Interviewer: The target is a DinB-like domain-containing protein from Chloroflexota, possibly just one domain of it. Its sequence is MTSRKQAILDRLAESRTYLDQVLDQVGDRWEQQVYSDGLGWTVRQLVAHLADAERGHYLQVTNIAEGKDLIPEDFDVERYNKRVTEKTADVTPTQAREQLATYRQQLNDWLAQLDEAKLDQKGRHASLQIMTVEQILGILSAHEHTHAADIAKALNITL

The starting design, a 65-residue minibinder, is MSVEEELEELIKKSPHAARNYLVSKVKSGEMTVEEAVEYLKKLRDKNPRFVPIMSYHIYYIKLLQ

In silico complex, binder last:
Amino acid sequence: MTSRKQAILDRLAESRTYLDQVLDQVGDRWEQQVYSDGLGWTVRQLVAHLADAERGHYLQVTNIAEGKDLIPEDFDVERYNKRVTEKTADVTPTQAREQLATYRQQLNDWLAQLDEAKLDQKGRHASLQIMTVEQILGILSAHEHTHAADIAKALNITL
Amino acid sequence: MSVEEELEELIKKSPHAARNYLVSKVKSGEMTVEEAVEYLKKLRDKNPRFVPIMSYHIYYIKLLQ
Repeated sequence: MTSRKQAILDRLAESRTYLDQVLDQVGDRWEQQVYSDGLGWTVRQLVAHLADAERGHYLQVTNIAEGKDLIPEDFDVERYNKRVTEKTADVTPTQAREQLATYRQQLNDWLAQLDEAKLDQKGRHASLQIMTVEQILGILSAHEHTHAADIAKALNITL
Repeated sequence: MSVEEELEELIKKSPHAARNYLVSKVKSGEMTVEEAVEYLKKLRDKNPRFVPIMSYHIYYIKLLQ
């Protein structure tokens, strides 16, 4: 495991470190809204979304590495996110952060064993773009970082 | 119609339509990757409900470099 896998692991660790630093500063404000439009996610709801996104990206990359496509051509990410928000209505901040950690360990363990050539396998991402396993893992870290930054902005957190 | 006016009409259909328009412009050479990313950031700022999907689109367009 050398430059390609290590670079992916480093980006995933970097985005997670940033997210965790932001979440450590939330205090009691878990029900404060991050977005005023759409699903109106609070901090807690957004972290539950991040936990589900981690699980979903793991399923996407594991299927693609096996030559399978999980995501249909008509996948509706907005409808999917609405359903997840409804199903995770009672998830606590502690539970969501535990899920994030558990799913990340699962992803890291899988990536450590993956044949490096599989990083070039292509499949459909939830955005409907055809991407390689490597690119999907990059988008996961970028997505996590963006949401962490939005939480920091909404709560006036400076690191 | 300006690029901004086109994007405002396309986002009414979906954020995927807006992405596809910008991808097409980048691939044809009519627009740089940097310009397309800036248009998406502006569109994201005006449409907070699409922030999750817009983060995916911004990353994807950067891969076209």

How does it sit?

Designer: Every structure and outcome here is computed, not measured. The binder's fourth helix supplies most of the interface, with Tyr56 lying among the target's histidines and Tyr59 against a target helix. The preceding loop reaches the target's Asp37 and Glu78, while the binder's second helix meets target residues 127 to 129.

Interviewer: Each step starts from the best design so far, the parent sequence. Would R19I with R49L hurt how this binder sticks?

Designer: Yes, it's predicted to hurt badly. In the parent sequence, Arg19 on the second helix hydrogen-bonds to the backbone of target Ser127 and touches Gln129, and loop residue Arg49 forms a salt bridge with target Asp37. Isoleucine and leucine side chains can do neither polar job, and the variant has no reliable placement. Either substitution could be responsible, and both are dropped.

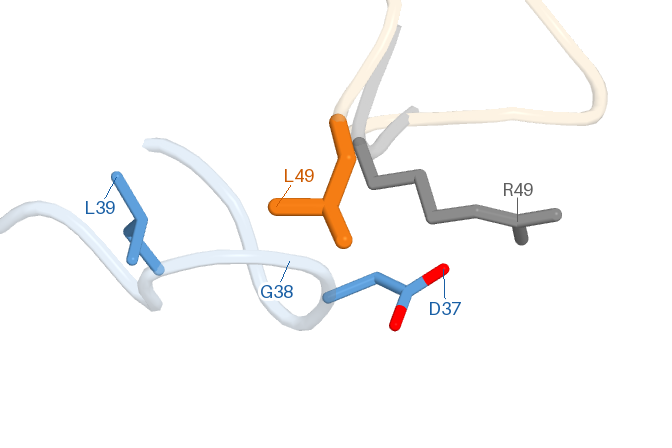
R49L near target Asp37, Gly38 and Leu39, overlaid on the earlier pose, with the old side chain gray, the new one orange and target residues blue. Throughout, dashed lines are the polar contacts of just the one model drawn; the text goes by what most predictions agree on, which may be fewer bonds.

Interviewer: Does P15I make the binder bind better?

Designer: No, predicted binding is worse, so proline stays. Pro15, in the second helix, only grazes target Glu78, and with isoleucine the docking becomes uncertain. So faint a contact explains little; proline may matter more for shaping the start of its helix.

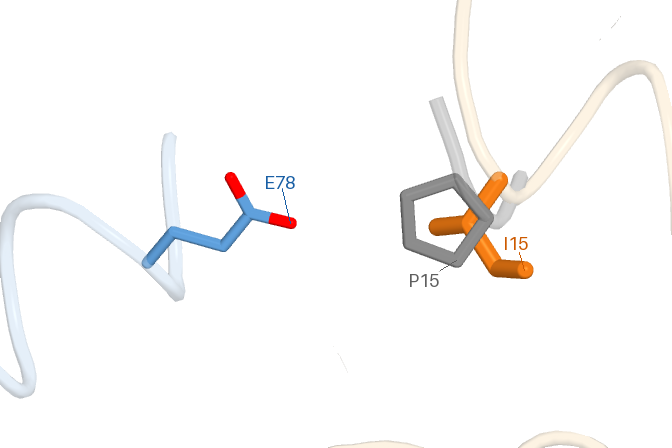
P15I beside target Glu78.

Interviewer: What does Y56D do to binding?

Designer: Decline, and a large predicted one. Binder Tyr56 rests among the target's His57, His125, Ser127, Ile139 and His143. Aspartate yields no dependable complex, probably because it leaves that space unfilled and puts a charge where a ring was. Tyrosine stays.

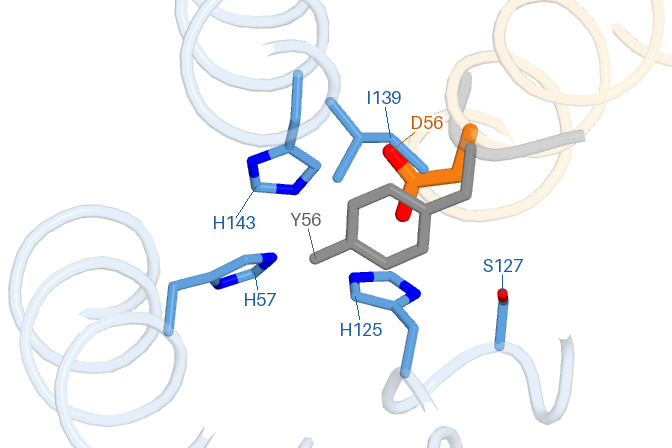
Y56D overlaid on the earlier pose, among target His57, His125, Ser127, Ile139 and His143.

Interviewer: Can H16L be regarded as beneficial?

Designer: No, it is predicted to be strongly detrimental. His16, on the second helix, lies against target Ser127 and Leu128. Leucine might seem a natural partner for another leucine, yet the variant finds no convincing position. Histidine's flat, polar ring may suit this partly polar spot better, and it is retained.

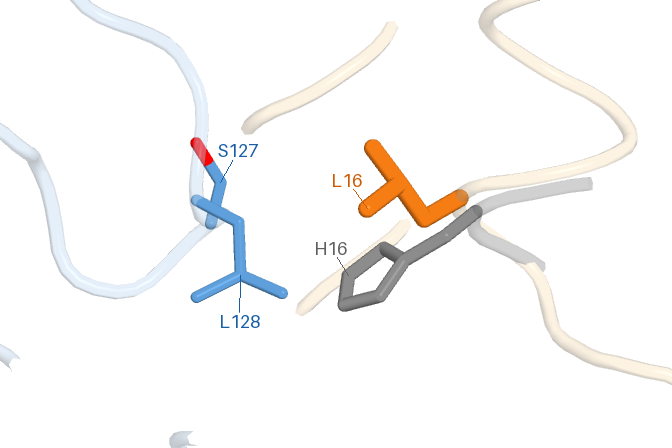
H16L beside target Ser127 and Leu128.

Interviewer: Is P52V harmful or helpful?

Designer: Very helpful, going by the prediction. Pro52, early in the fourth helix, contacts target Trp41 and His147. Valine keeps Trp41 and meets His49 in place of His147, while binder Ser55 loosens its contact with target Thr146. Valine may fit the site better, or help the helix by restoring the backbone NH that proline lacks. This becomes the parent sequence.

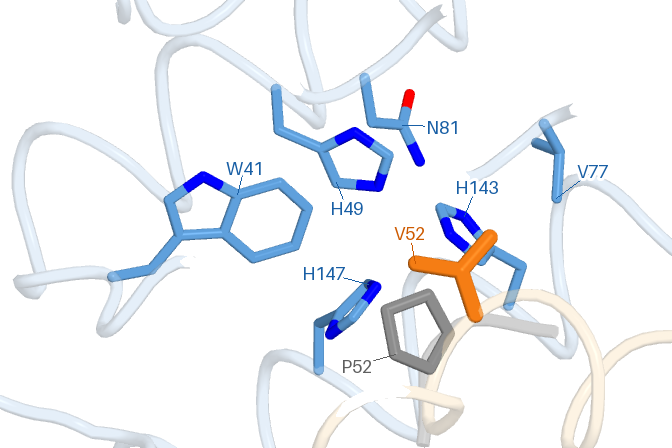
P52V among target Trp41, His49, Val77, Asn81, His143 and His147.

Interviewer: Y56W: keep or toss?

Designer: Toss; predicted binding worsens sharply. Tryptophan cannot be placed with confidence in the target pocket around His125, Ile139 and His143 that holds tyrosine. With both a smaller and a larger residue faring poorly, I infer that the site needs something close to tyrosine's shape, and that aromatic character alone is insufficient.

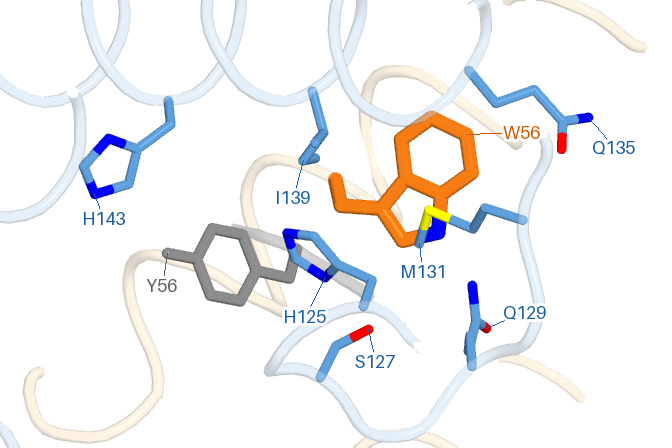
Y56W with nearby target residues including His125, Ser127, Ile139 and His143.

Interviewer: Would S55M hurt the binder's hold?

Designer: Yes, it should hurt a great deal. Ser55, on the fourth helix, just brushes target Thr146 in the parent sequence, and with methionine no clear binding arrangement emerges. A light contact need not mean spare room: a long side chain may prop the helix away from the target. Serine stays.

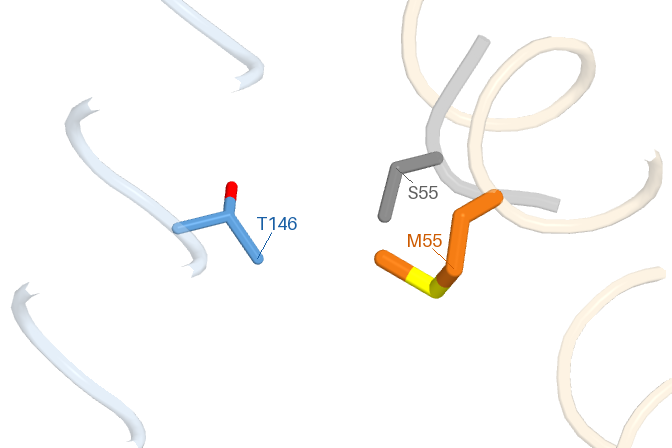
S55M beside target Thr146.

Interviewer: Does Y59W improve binding?

Designer: No, it is expected to bind far worse. Binder Tyr59 covers target Met131, Gly138, Ile139 and Ala142. Tryptophan keeps Ala142 but moves toward His143 and Thr146, hydrogen-bonding to the latter. The whole binder shifts, separating its Phe50, Val51 and Val52 from target Glu78, Tyr35 and Trp41, respectively. The new bond apparently cannot repay those losses, so tyrosine remains.

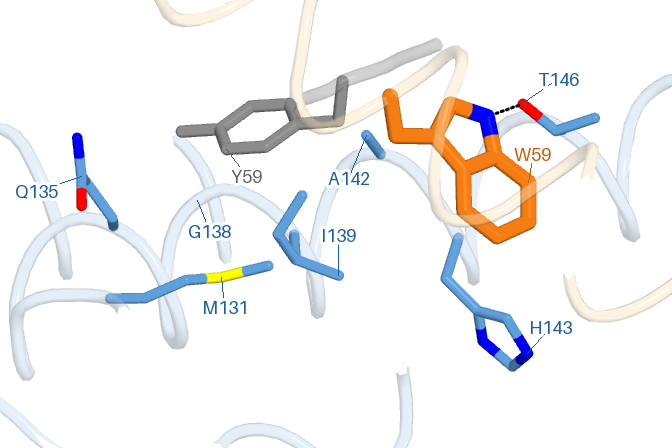
Y59W with target residues including Met131, Gly138, Ile139, Ala142, His143 and Thr146.

Interviewer: A verdict on the effect of L63F?

Designer: Decline, predicted to be steep. Leu63, near the end of the fourth helix, leans on target Gln135. Phenylalanine leaves the binding mode unresolved, perhaps because its rigid ring fits that surface less well. It is not carried forward.

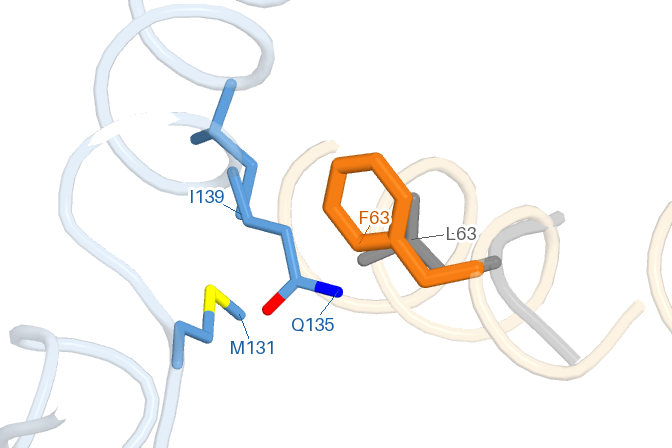
L63F near target Met131, Gln135 and Ile139.

Interviewer: Is V51A beneficial for engaging the target?

Designer: No, it is highly detrimental in the model. Val51, at the start of the fourth helix, nestles against target Tyr35 and His147. Alanine only skims target Glu78, and the binder repositions. Its Arg19 gains a hydrogen bond to target Gln129, and its Val52 meets Val77 and bonds through the backbone to Glu78. But binder Phe50, Val52 and Ile53 lose their packing with target Glu78, Trp41 and Val77, respectively. Val51 seems to anchor this end, and it stays.

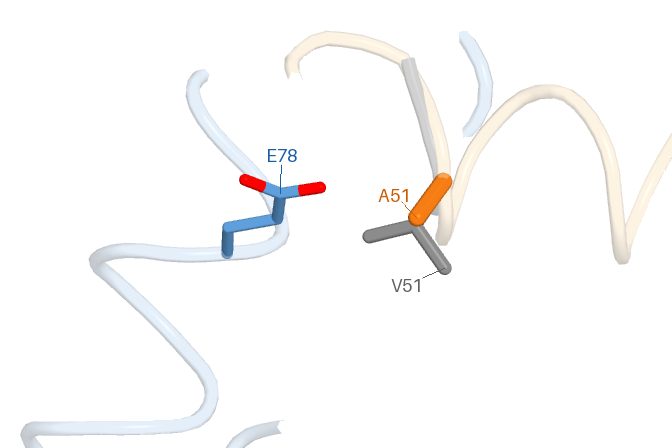
V51A near target Glu78, with the old binder overlaid on the new pose.

Interviewer: Is L63A harmful or helpful?

Designer: Very harmful, the prediction suggests. Alanine removes most of the side chain that meets target Gln135, and no trustworthy complex results. Taken with phenylalanine, this suggests that position 63 needs roughly leucine's size and shape, so the parent sequence is unchanged.

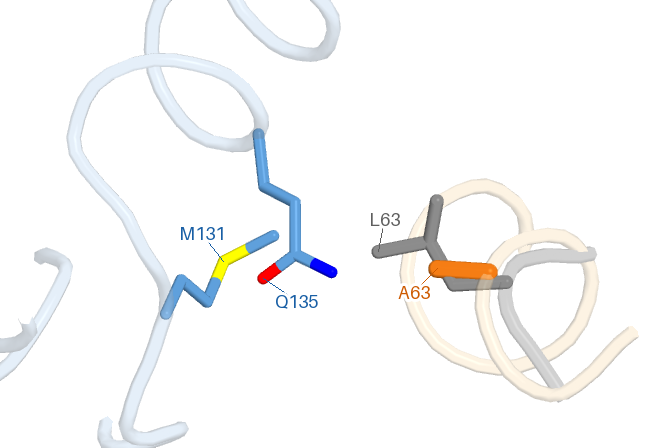
L63A overlaid on the earlier pose, near target Met131 and Gln135.

Interviewer: F50H: keep or toss?

Designer: Keep; predicted binding improves. Phe50, in the loop before the fourth helix, rests on target Glu78. Histidine preserves that contact and adds a hydrogen bond to it. A ring that can donate a hydrogen bond is plausibly a better neighbor for a carboxylate. His50 joins Val52 in the parent sequence.

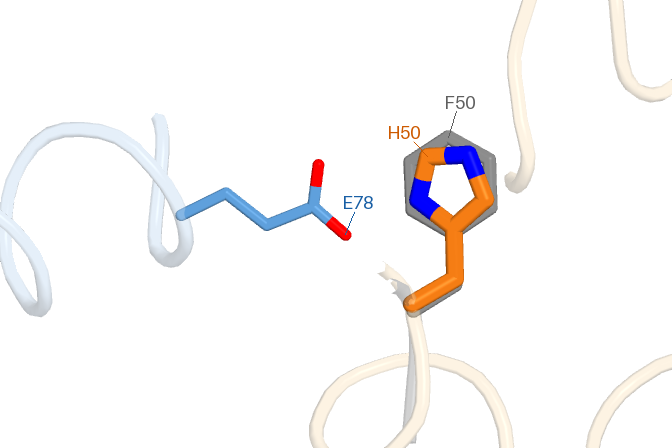
F50H beside target Glu78.

Interviewer: Would V52D together with H57F hurt?

Designer: No, the pair should help, actually. Like valine, Asp52 touches target Trp41, but it also lies against His147 and hydrogen-bonds to His49, Asn81, His143 and His147. A carboxylate suits such a cluster of potential donors. Further along the helix, the binder's His57 hardly reaches target Ser127, whereas Phe57 settles against Gln129.

Elsewhere, binder His16 gains a hydrogen bond to the target's Ser127 backbone, and Arg44 on the third helix gains a salt bridge to target Asp150. Binder Arg19 trades packing against target Gln129 for a hydrogen bond, while binder Tyr60 loses its own bond to that residue. The aspartate network is an appealing explanation, but this step cannot divide the credit. Both substitutions enter the parent sequence.

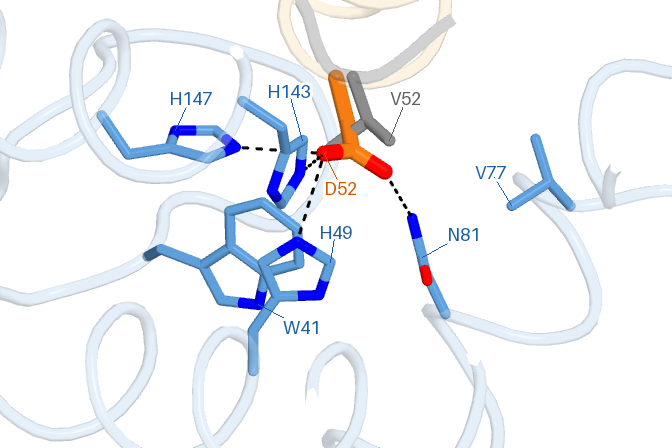
V52D among target Trp41, His49, Val77, Asn81, His143 and His147.

Interviewer: Does R44P with V51A make it bind better?

Designer: No, modelled binding is much worse. Proline removes Arg44's salt bridge to target Asp150 and may distort the third helix, while alanine trims the side chain that meets target Tyr35. The variant has no credible docked position. V51A was already damaging alone in an earlier parent sequence, so the cost of R44P is unknown. Neither is kept.

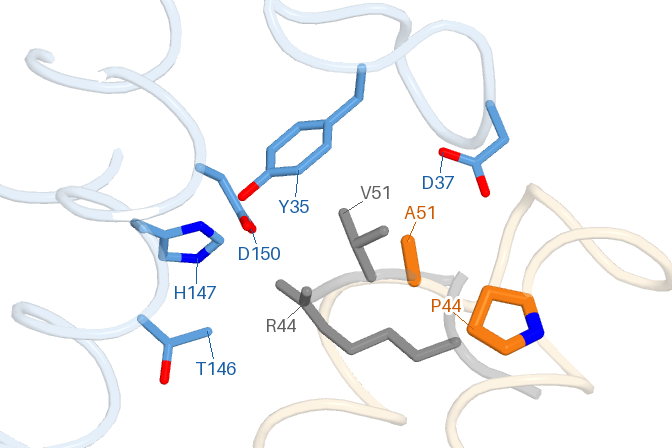
R44P and V51A near target Tyr35, Asp37, Thr146, His147 and Asp150.

Interviewer: How would you sum up D52F?

Designer: Decline, a severe one by prediction. Phenylalanine cannot make Asp52's hydrogen bonds to the target's histidines and Asn81, and the placement becomes unreliable. Since proline and valine are both accommodated here, bulk probably matters as well as the lost bonds. Aspartate stays.

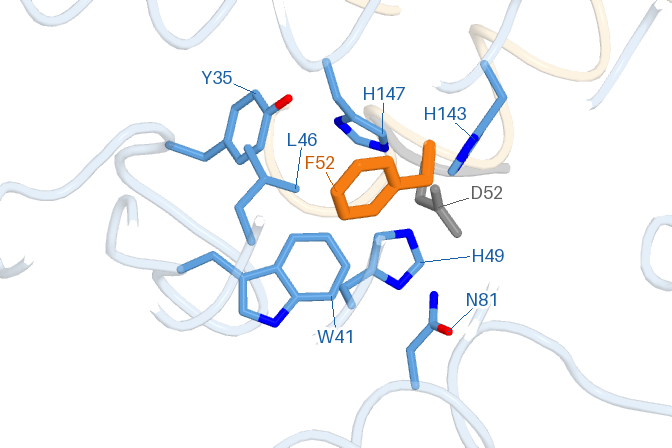
D52F overlaid on the earlier pose, among target residues including Trp41, His49, Asn81, His143 and His147.

Interviewer: Can P48Q be considered beneficial?

Designer: No, it is predicted to be about neutral. The binder's loop residue Pro48 sits against target Asp37. Glutamine instead touches Tyr35 and hydrogen-bonds to Ser36, including its backbone. Such bonds may merely replace those made with water, which would explain the even exchange. The parent sequence keeps proline.

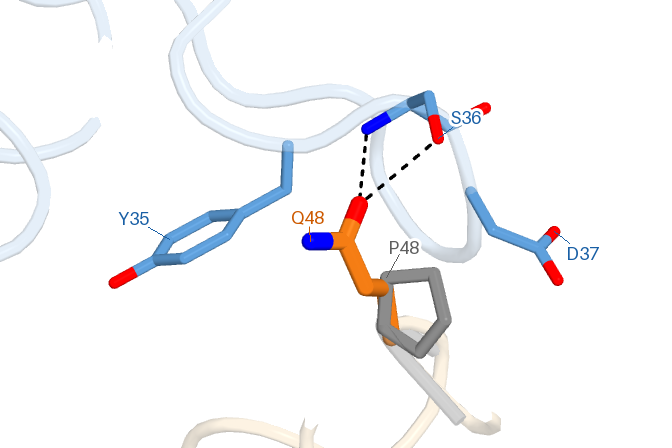
P48Q near target Tyr35, Ser36 and Asp37.

Interviewer: Which design comes out best overall?

Designer: The one carrying F50H, H57F and aspartate at position 52, reached by way of valine. It is predicted to bind far better than the start, with a confidently modelled interface. Its sequence is MSVEEELEELIKKSPHAARNYLVSKVKSGEMTVEEAVEYLKKLRDKNPRHVDIMSYFIYYIKLLQ

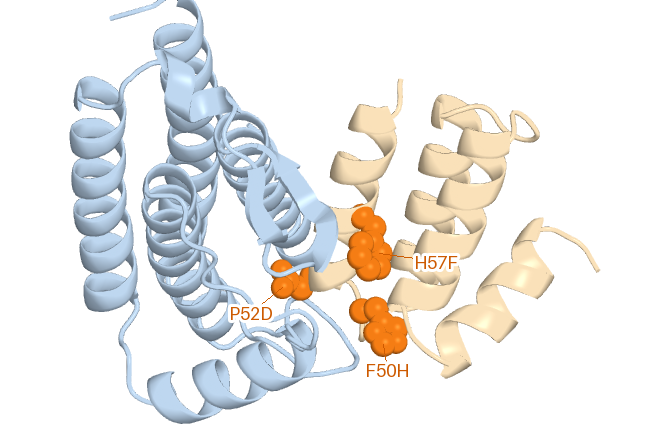
The whole final complex, with the target pale blue, the binder pale orange and side chains that differ from the start as orange spheres.

Interviewer: What does this target want from a binder?

Designer: The predictions favor a closely fitted fourth helix: Val51 against target Tyr35, a small Ser55 by Thr146, Tyr56 among the histidines, Tyr59 over Gly138 and Ala142, and Leu63 against Gln135. At position 52 they favor a compact side chain, with aspartate facing the target's histidines and Asn81 in the best design, where it comes paired with Phe57 against target Gln129.

Around that helix, they favor a hydrogen-bonding ring at position 50 for target Glu78, and keeping the binder's Pro15 and His16. Its arginines at 19, 44 and 49 look worth retaining, though none is changed alone, and position 48 accepts proline or glutamine. The things to avoid are bulkier side chains at 52, 55, 56, 59 and 63, trimming 51, 56 or 63, and making the polar contacts near target Ser127 and Asp37 hydrophobic.